Student: Which surface does this minibinder cover on the OCT domain of the GTPase Obg from Phytoplasma australiense?

The target sequence is: DLNSETQTFTINKNKEGVFVVSGRQVEIFSHRTDFNNEAAVKRFNYLLKKIGIEEALKQKGAKLGDQVKICNYLFDFVI

The 68-residue starting binder is: MTRAEELEELRAALVRNLAKAERVLRRVREEGDTSEEARAEEGAAIYNIFIAREVIRQVEEELEREAQ

Computed backbone of the complex, before any changes:
């Protein structure tokens, strides 16, 4: 359970239709993830699920193949 | 459309997404660009491949259950 100061992310859809995810925790984690390390990729995916980014994207209308931007990373939405 | 047909269409779409991510990764690595932008593109492609494969596996397991 978190108060408003611990809200970990926001999602805004830009004019190109990309879902831009912002938040201190997810930004720090993305910068620290060695994407060539499978365990690190699994931990990053788990974080996105745990803090609710995946569900929030669905609620904002994200569909298979839409793009999700976190920092300089442009990920595909596949769930 | 049946559940199985829906799952097969989803699987096909995921396979196309996987192939796209694989092409991006290959291109970025072949270009050899070391900029921050290129490294981010590579990392995102690796992540996209990982996720697509995991979801494809889940869909294939569901298709197997539908066939029983």
């Amino acid at each position: 359970d978190l108060n408003s100061e611990t809200q970990t992310f926001t999602i805004n859809k830009n004019k190109e239709g990309v879902f831009v995810v912002s938040g201190r925790q997810v930004e720090i984690f993305s910068h620290r993830t060695d994407f060539n390390n499978e365990a690190a990729v699994k931990r990053f995916n788990y974080l996105l699920k745990k803090i609710g980014i995946e569900e929030a994207l669905k609620q904002k209308g994200a569909k298979l193949g839409d793009q999700v931007k976190i920092c300089n990373y442009l990920f595909d939405f596949v769930i | 459309m049946t559940r199985a047909e829906e799952l097969e269409e989803l699987r096909a779409a995921l396979v196309r997404n996987l192939a796209k991510a694989e092409r991006v990764l290959r291109r970025v690595r072949e270009e050899g660009d070391t900029s921050e932008e290129a490294r981010a593109e590579e990392g995102a492609a690796i992540y996209n491949i990982f996720i697509a494969r995991e979801v494809i596996r889940q869909v294939e397991e569901e298709l197997e259950r539908e066939a029983q």

Tutor: It covers a target helix bearing Val41, Lys42, Phe44 and Asn45, a strand running from Tyr73 to Asp76, and loop residues such as Phe35 and Val78. The binder's second helix makes most of the contacts. All structures and binding outcomes here are computed, not measured.

Student: What happens with binder Asn48 to Asp and Phe50 to Ile?

Tutor: The predicted effect is positive, and this variant becomes the working design. On the second helix, Ile50 keeps the phenylalanine's contacts with target Val41 and Lys42 and adds Glu38. Asp48 still bonds to the backbone of target Asp76, but trades a side-chain hydrogen bond for a close pairing of negative charges. Ile50 seems the likelier help, though neither change is isolated.

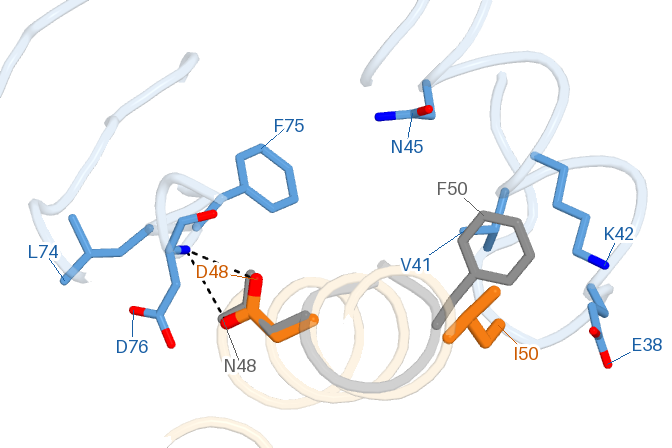
Asn48 to Asp and Phe50 to Ile near target Glu38, Lys42 and Asp76, with old side chains gray, new ones orange and target residues blue. These views use one predicted model apiece and draw its polar contacts as dashes; some don't hold up in repeat predictions, and the text doesn't count them.

Student: How about Gly43 to Trp, Ala44 to Met and Tyr47 to Phe?

Tutor: That is a large predicted loss. In the working design, Gly43 grazes target Phe35, Ala44 rests on Tyr73 and Phe75, and Tyr47 lies among the target's aromatic rings. The variant cannot be placed reliably, so crowding from the larger side chains is only an inference.

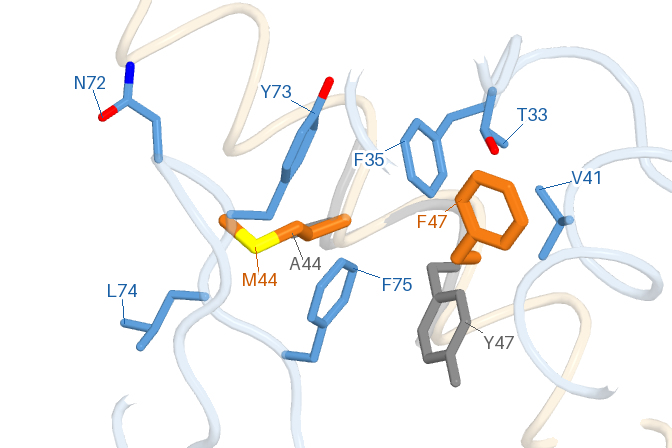
Tyr47 to Phe and Ala44 to Met, overlaid on the earlier pose near target Phe35, Tyr73 and Phe75.

Student: And Gly43 to Ser with Glu54 to Tyr?

Tutor: The pair is predicted to impair binding severely. Binder Gly43 and Glu54 only brush target Phe35 and Lys42, respectively, and the new arrangement is uncertain. Serine may lack room, or removing a negative charge near the lysine may be costly.

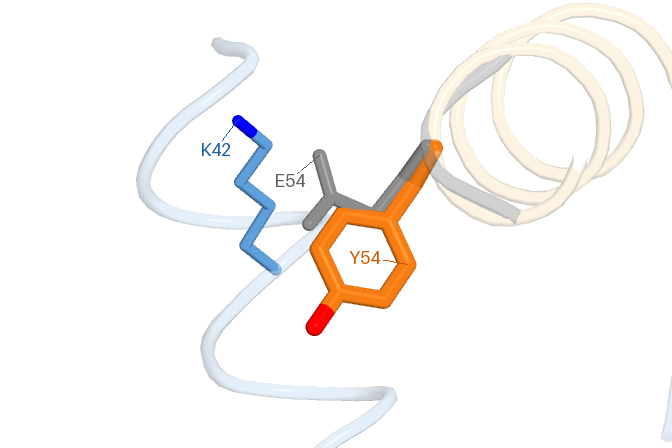
Glu54 to Tyr, overlaid on the earlier pose beside target Lys42.

Student: What do Arg23 to Glu and Tyr47 to Phe do?

Tutor: This variant underperforms badly in silico. Arg23, on the first helix, has no lasting target contact, while Tyr47 hydrogen-bonds to target Asn45. One change reverses a charge and the other removes a hydroxyl, and no dependable structure shows which matters.

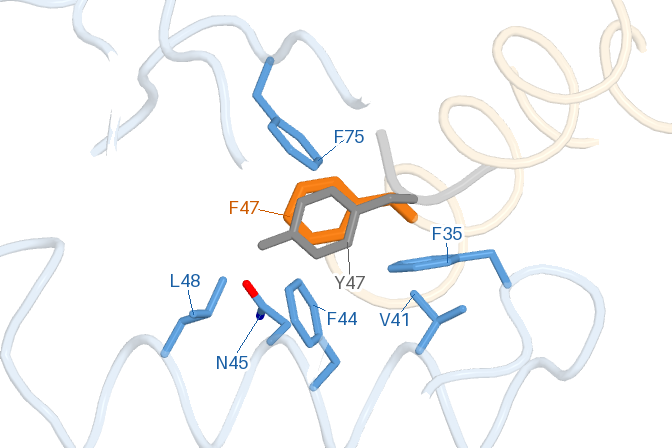
Tyr47 to Phe among target Phe35, Phe44, Asn45 and Phe75.

Student: Suppose Tyr47 to Phe comes with Asn17 to Gln and Asp48 to Asn.

Tutor: There is a predicted gain, and all three changes enter the working design. Where Asn17 only skimmed the target from the first helix, the longer Gln17 lies against Leu64 and hydrogen-bonds to the backbone of Gly65 and Phe77. Asn48 removes the charge conflict with target Asp76 and restores the side-chain bond. Phe47 keeps the tyrosine's packing without its bond to target Asn45.

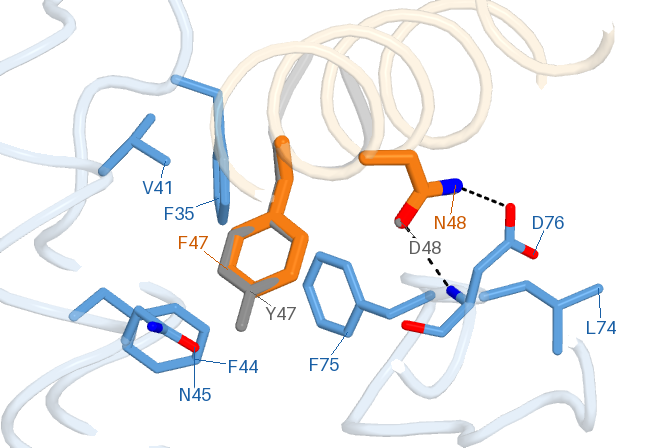
Tyr47 to Phe and Asp48 to Asn near target Phe35, Asn45, Phe75 and Asp76.

Student: What about Phe47 to Tyr alone?

Tutor: The predicted effect is neutral, so Phe47 stays. Both rings nestle against target Phe35, Val41, Phe44, Asn45 and Phe75, and regaining the bond to Asn45 brings no clear benefit. This suggests that Gln17, Asn48 or both supply the preceding gain, and casts suspicion on Arg23 to Glu in the earlier loss, though contacts do not explain that.

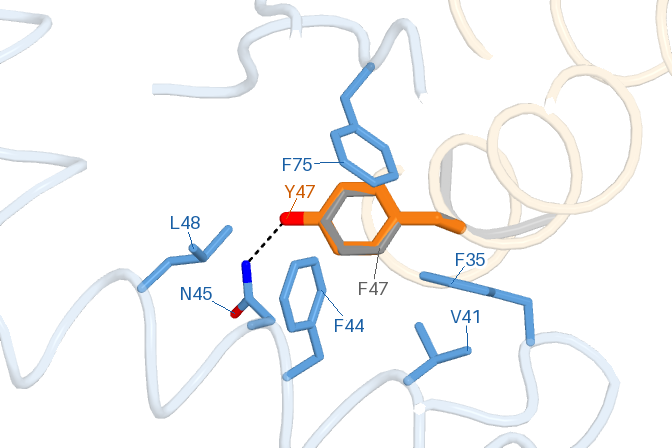
Phe47 to Tyr beside target Val41, Phe44 and Asn45.

Student: How does Ala52 to Tyr fare?

Tutor: It is predicted to improve binding and joins the working design. Alanine at this second-helix position makes no stable contact, whereas tyrosine reaches target Asp76 and Val78 and hydrogen-bonds to Asp76. A ring tipped with a hydroxyl plausibly suits this partly greasy, partly acidic patch. The gain comes even though binder Gln17 loses its bond to target Gly65.

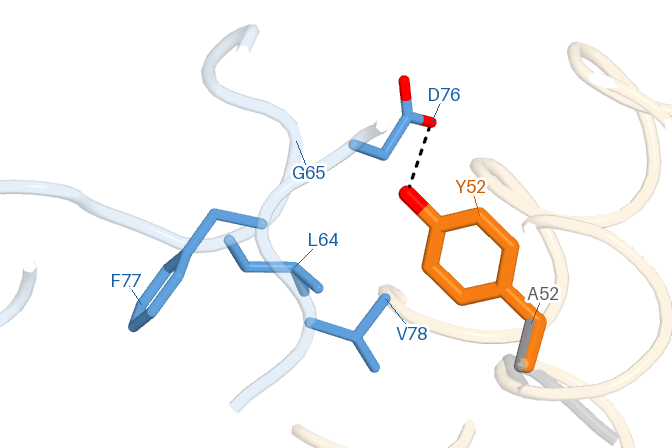
Ala52 to Tyr near target Asp76, Phe77 and Val78.

Student: What follows from Leu14 to Met, Ala44 to Leu and Ile50 to Leu?

Tutor: The variant is far less likely to bind, by the model. Beforehand, first-helix Leu14 touches target Leu64, Ala44 sits against the target strand, and Ile50 meets the target helix. No trustworthy complex emerges afterward. Leucine may be too big at position 44, but the other changes could contribute.

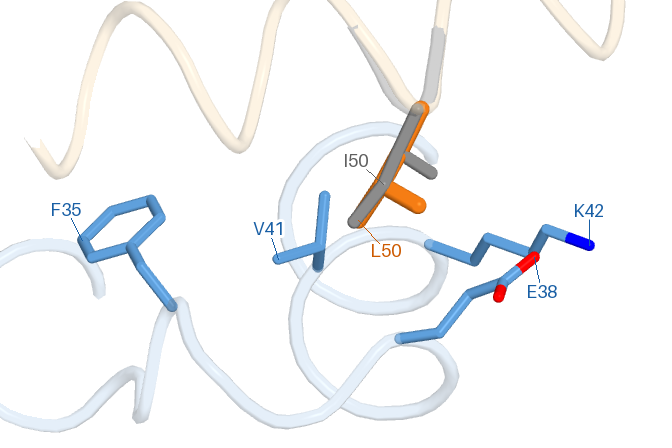
Ile50 to Leu, overlaid on the earlier pose near target Glu38, Val41 and Lys42.

Student: And Ala44 to Tyr with Tyr52 to Phe?

Tutor: The predicted effect is strongly negative. The new contacts are unresolved, but Phe52 lacks the hydroxyl that bonds to target Asp76. A tyrosine may also struggle to fit where alanine's methyl meets target Tyr73, Leu74 and Phe75.

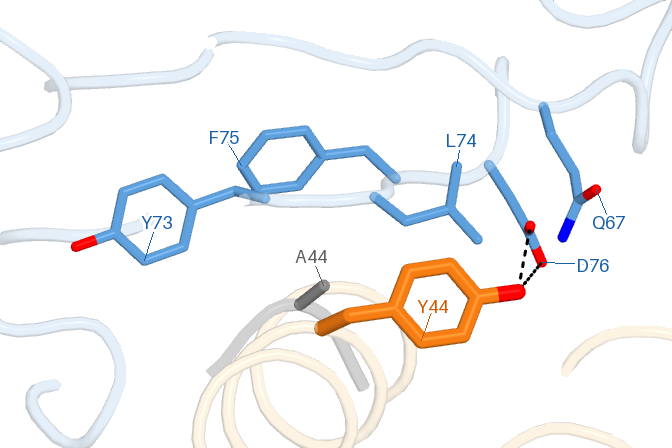
Ala44 to Tyr beside target Tyr73, Leu74 and Phe75.

Student: What of Gln17 to Lys, Ala44 to Phe and Ile50 to Met?

Tutor: Together they bring a steep predicted loss. Gln17 now has only a glancing contact in the working design, while Ala44 and Ile50 sit against the target's strand and helix. The variant has no reliable placement. Bulk at position 44 is again a suspect, although it never appears alone.

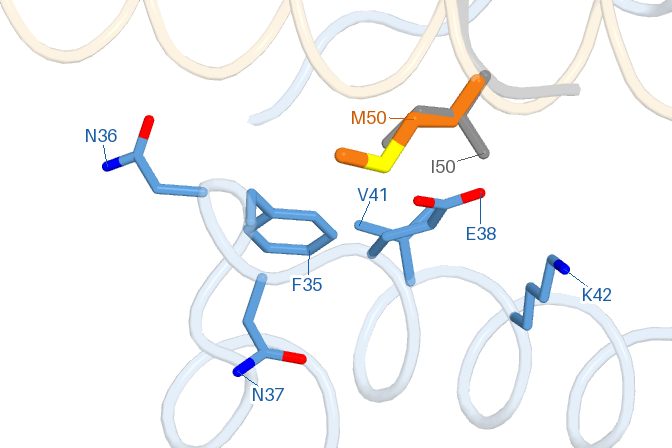
Ile50 to Met near target Glu38, Val41 and Lys42.

Student: How do Ala44 to Glu and Ile51 to Lys compare?

Tutor: They underperform the working design in silico. Glu44 keeps the strand contacts and adds a hydrogen bond to the backbone of target Leu74. Lys51 retains target Val78 and forms a salt bridge with the target's Glu54, but leaves Asn45. The binder gains contacts at target Asn36, yet its Ala40 leaves target Asn72 and Tyr73, and its Asn48 leaves Phe75. The new polar bonds apparently fail to repay the lost packing.

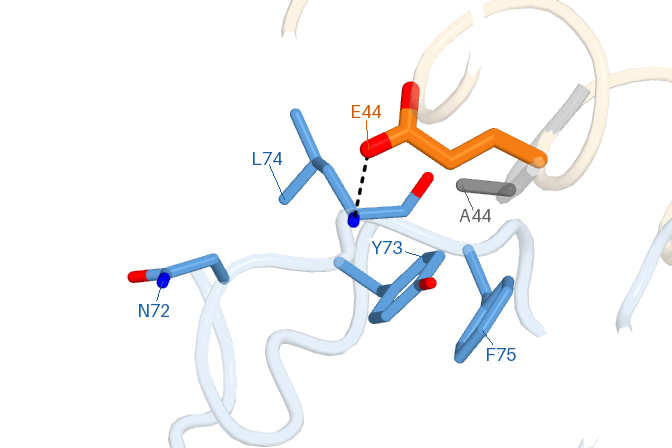
Ala44 to Glu beside target Asn72, Tyr73, Leu74 and Phe75.

Student: What happens with Phe47 to Leu, Ile50 to His and Tyr52 to Leu?

Tutor: These are predicted to impair binding greatly. Leu47 no longer reaches target Asn45, His50 gives up target Glu38, and Leu52 keeps target Val78 but loses Asp76. The side-chain bond from binder Asn48 to Asp76 also goes, as does a salt bridge from binder Glu54 to target Lys42. Binder Lys20 now pairs with Asp76 and Ile46 meets target Asn36, seemingly too little to offset a looser fit.

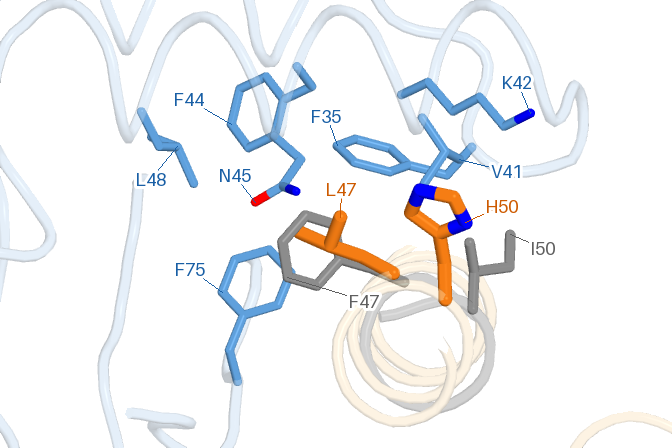
Phe47 to Leu and Ile50 to His near target Phe35, Val41, Lys42 and Asn45.

Student: And Phe47 to Leu alongside Leu14 to Phe and Gln17 to Thr?

Tutor: By the model, this variant is much less likely to bind. Leu14 and Gln17 originally lie by target Leu64, and Phe47 occupies the aromatic patch, but their replacements cannot be located with confidence. Both variants carrying Leu47 fare poorly, which suggests, without proving, that the patch prefers a ring.

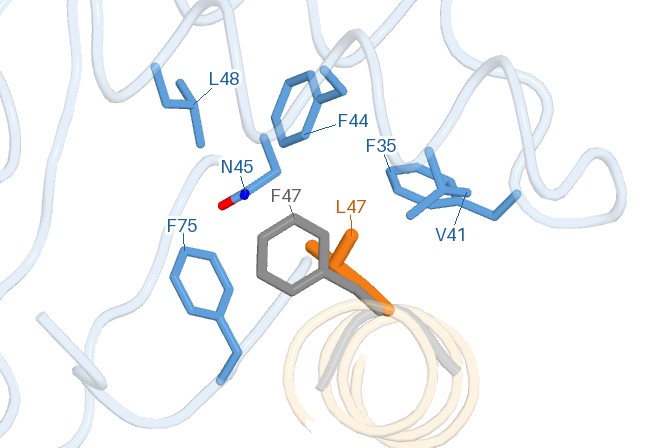
Phe47 to Leu among target Phe35, Phe44 and Phe75.

Student: What does Ile46 to Arg do?

Tutor: Predicted binding is about the same, and the working design keeps Ile46. Isoleucine leans on target Phe35, while arginine instead contacts and hydrogen-bonds to neighboring Asn36. This loop seems to accept a polar contact in exchange for a hydrophobic one.

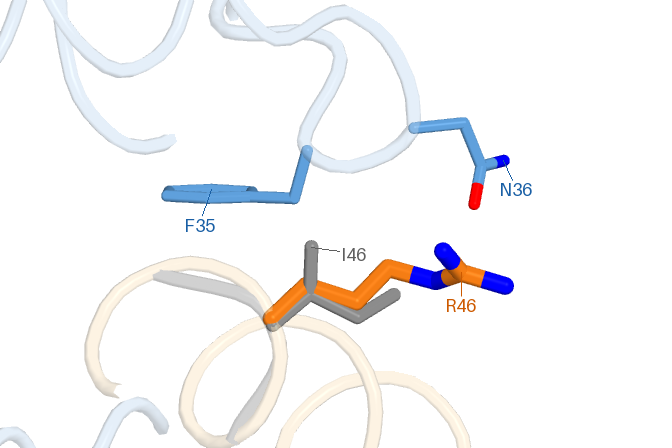
Ile46 to Arg beside target Phe35 and Asn36.

Student: How about Ala44 to Leu, Asn48 to Ala and Ile51 to Glu?

Tutor: The result is a heavy predicted loss. With no dependable structure, the reasons are inferred from the old contacts. Leu44 may crowd the target strand, Ala48 cannot make asparagine's bonds to target Asp76, and Glu51 puts a charge where isoleucine meets target Asn45 and Val78.

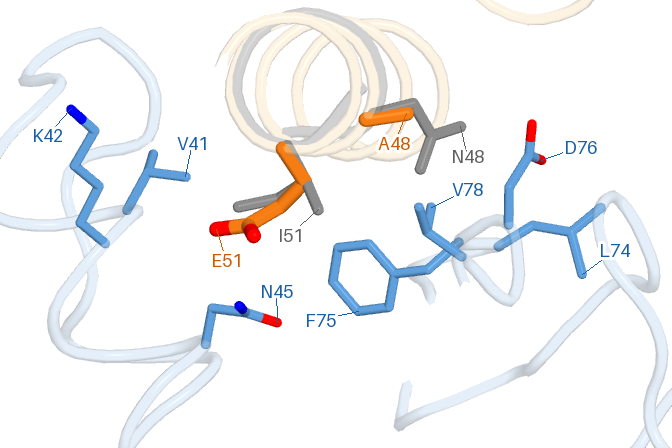
Ile51 to Glu and Asn48 to Ala, overlaid on the earlier pose near target Asn45, Asp76 and Val78.

Student: What comes of Gln17 to Asn, Ala44 to Gly and Gln58 to Glu?

Tutor: The variant performs about equally in silico, so the working design stands. Position 17 stays at the fringe, position 58 has no consistent contact either way, and Gly44 only skims the strand that alanine rests on. The salt bridge from binder Glu54 to target Lys42 disappears. Shrinking position 44 appears tolerable, at least in this combination.

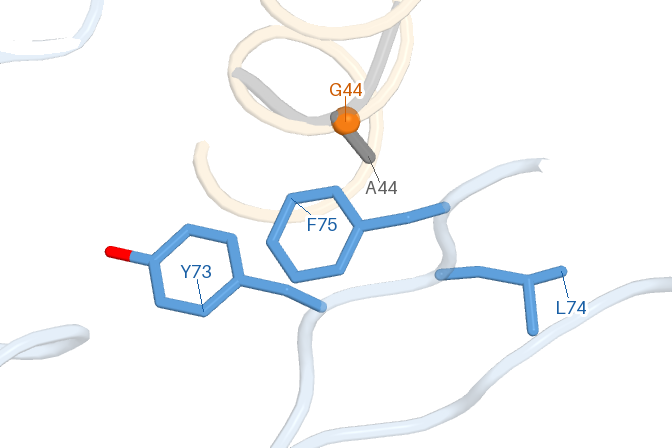
Ala44 to Gly beside target Tyr73, Leu74 and Phe75.

Student: Which design ranks highest overall?

Tutor: It is the variant that adds Tyr52, which far outperforms the start in silico. Its net changes are Asn17 to Gln, Tyr47 to Phe, Phe50 to Ile and Ala52 to Tyr, and its interface is predicted with confidence.

Its sequence is: MTRAEELEELRAALVRQLAKAERVLRRVREEGDTSEEARAEEGAAIFNIIIYREVIRQVEEELEREAQ

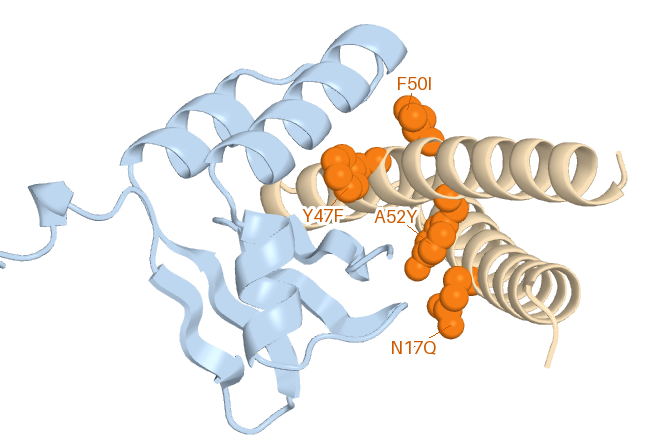
The whole final complex, with the target pale blue, the binder pale orange and side chains that differ from the start as orange spheres.

Student: So what does this target want from a binder?

Tutor: The predictions favor a helix that presents an aromatic ring at position 47, either Phe or Tyr, to the patch formed by target Phe35, Val41, Phe44 and Phe75. Facing target Asp76, they favor neutral hydrogen-bond donors, Asn48 and Tyr52, with Tyr52 the only gain traced to a single change. Hydrophobic binder residues complete the modelled interface: Ile50 on the target helix, Ile51 and Val55 on Val78, and Leu14 on Leu64. Position 46 accepts Ile or Arg.

The predictions also favor keeping binder position 44 small against the target strand. They disfavor variants that enlarge Gly43 or Ala44, put leucine at 47, place a charge at 51 or reverse the charge of Arg23, though each of those cautions rests on changes made in combination.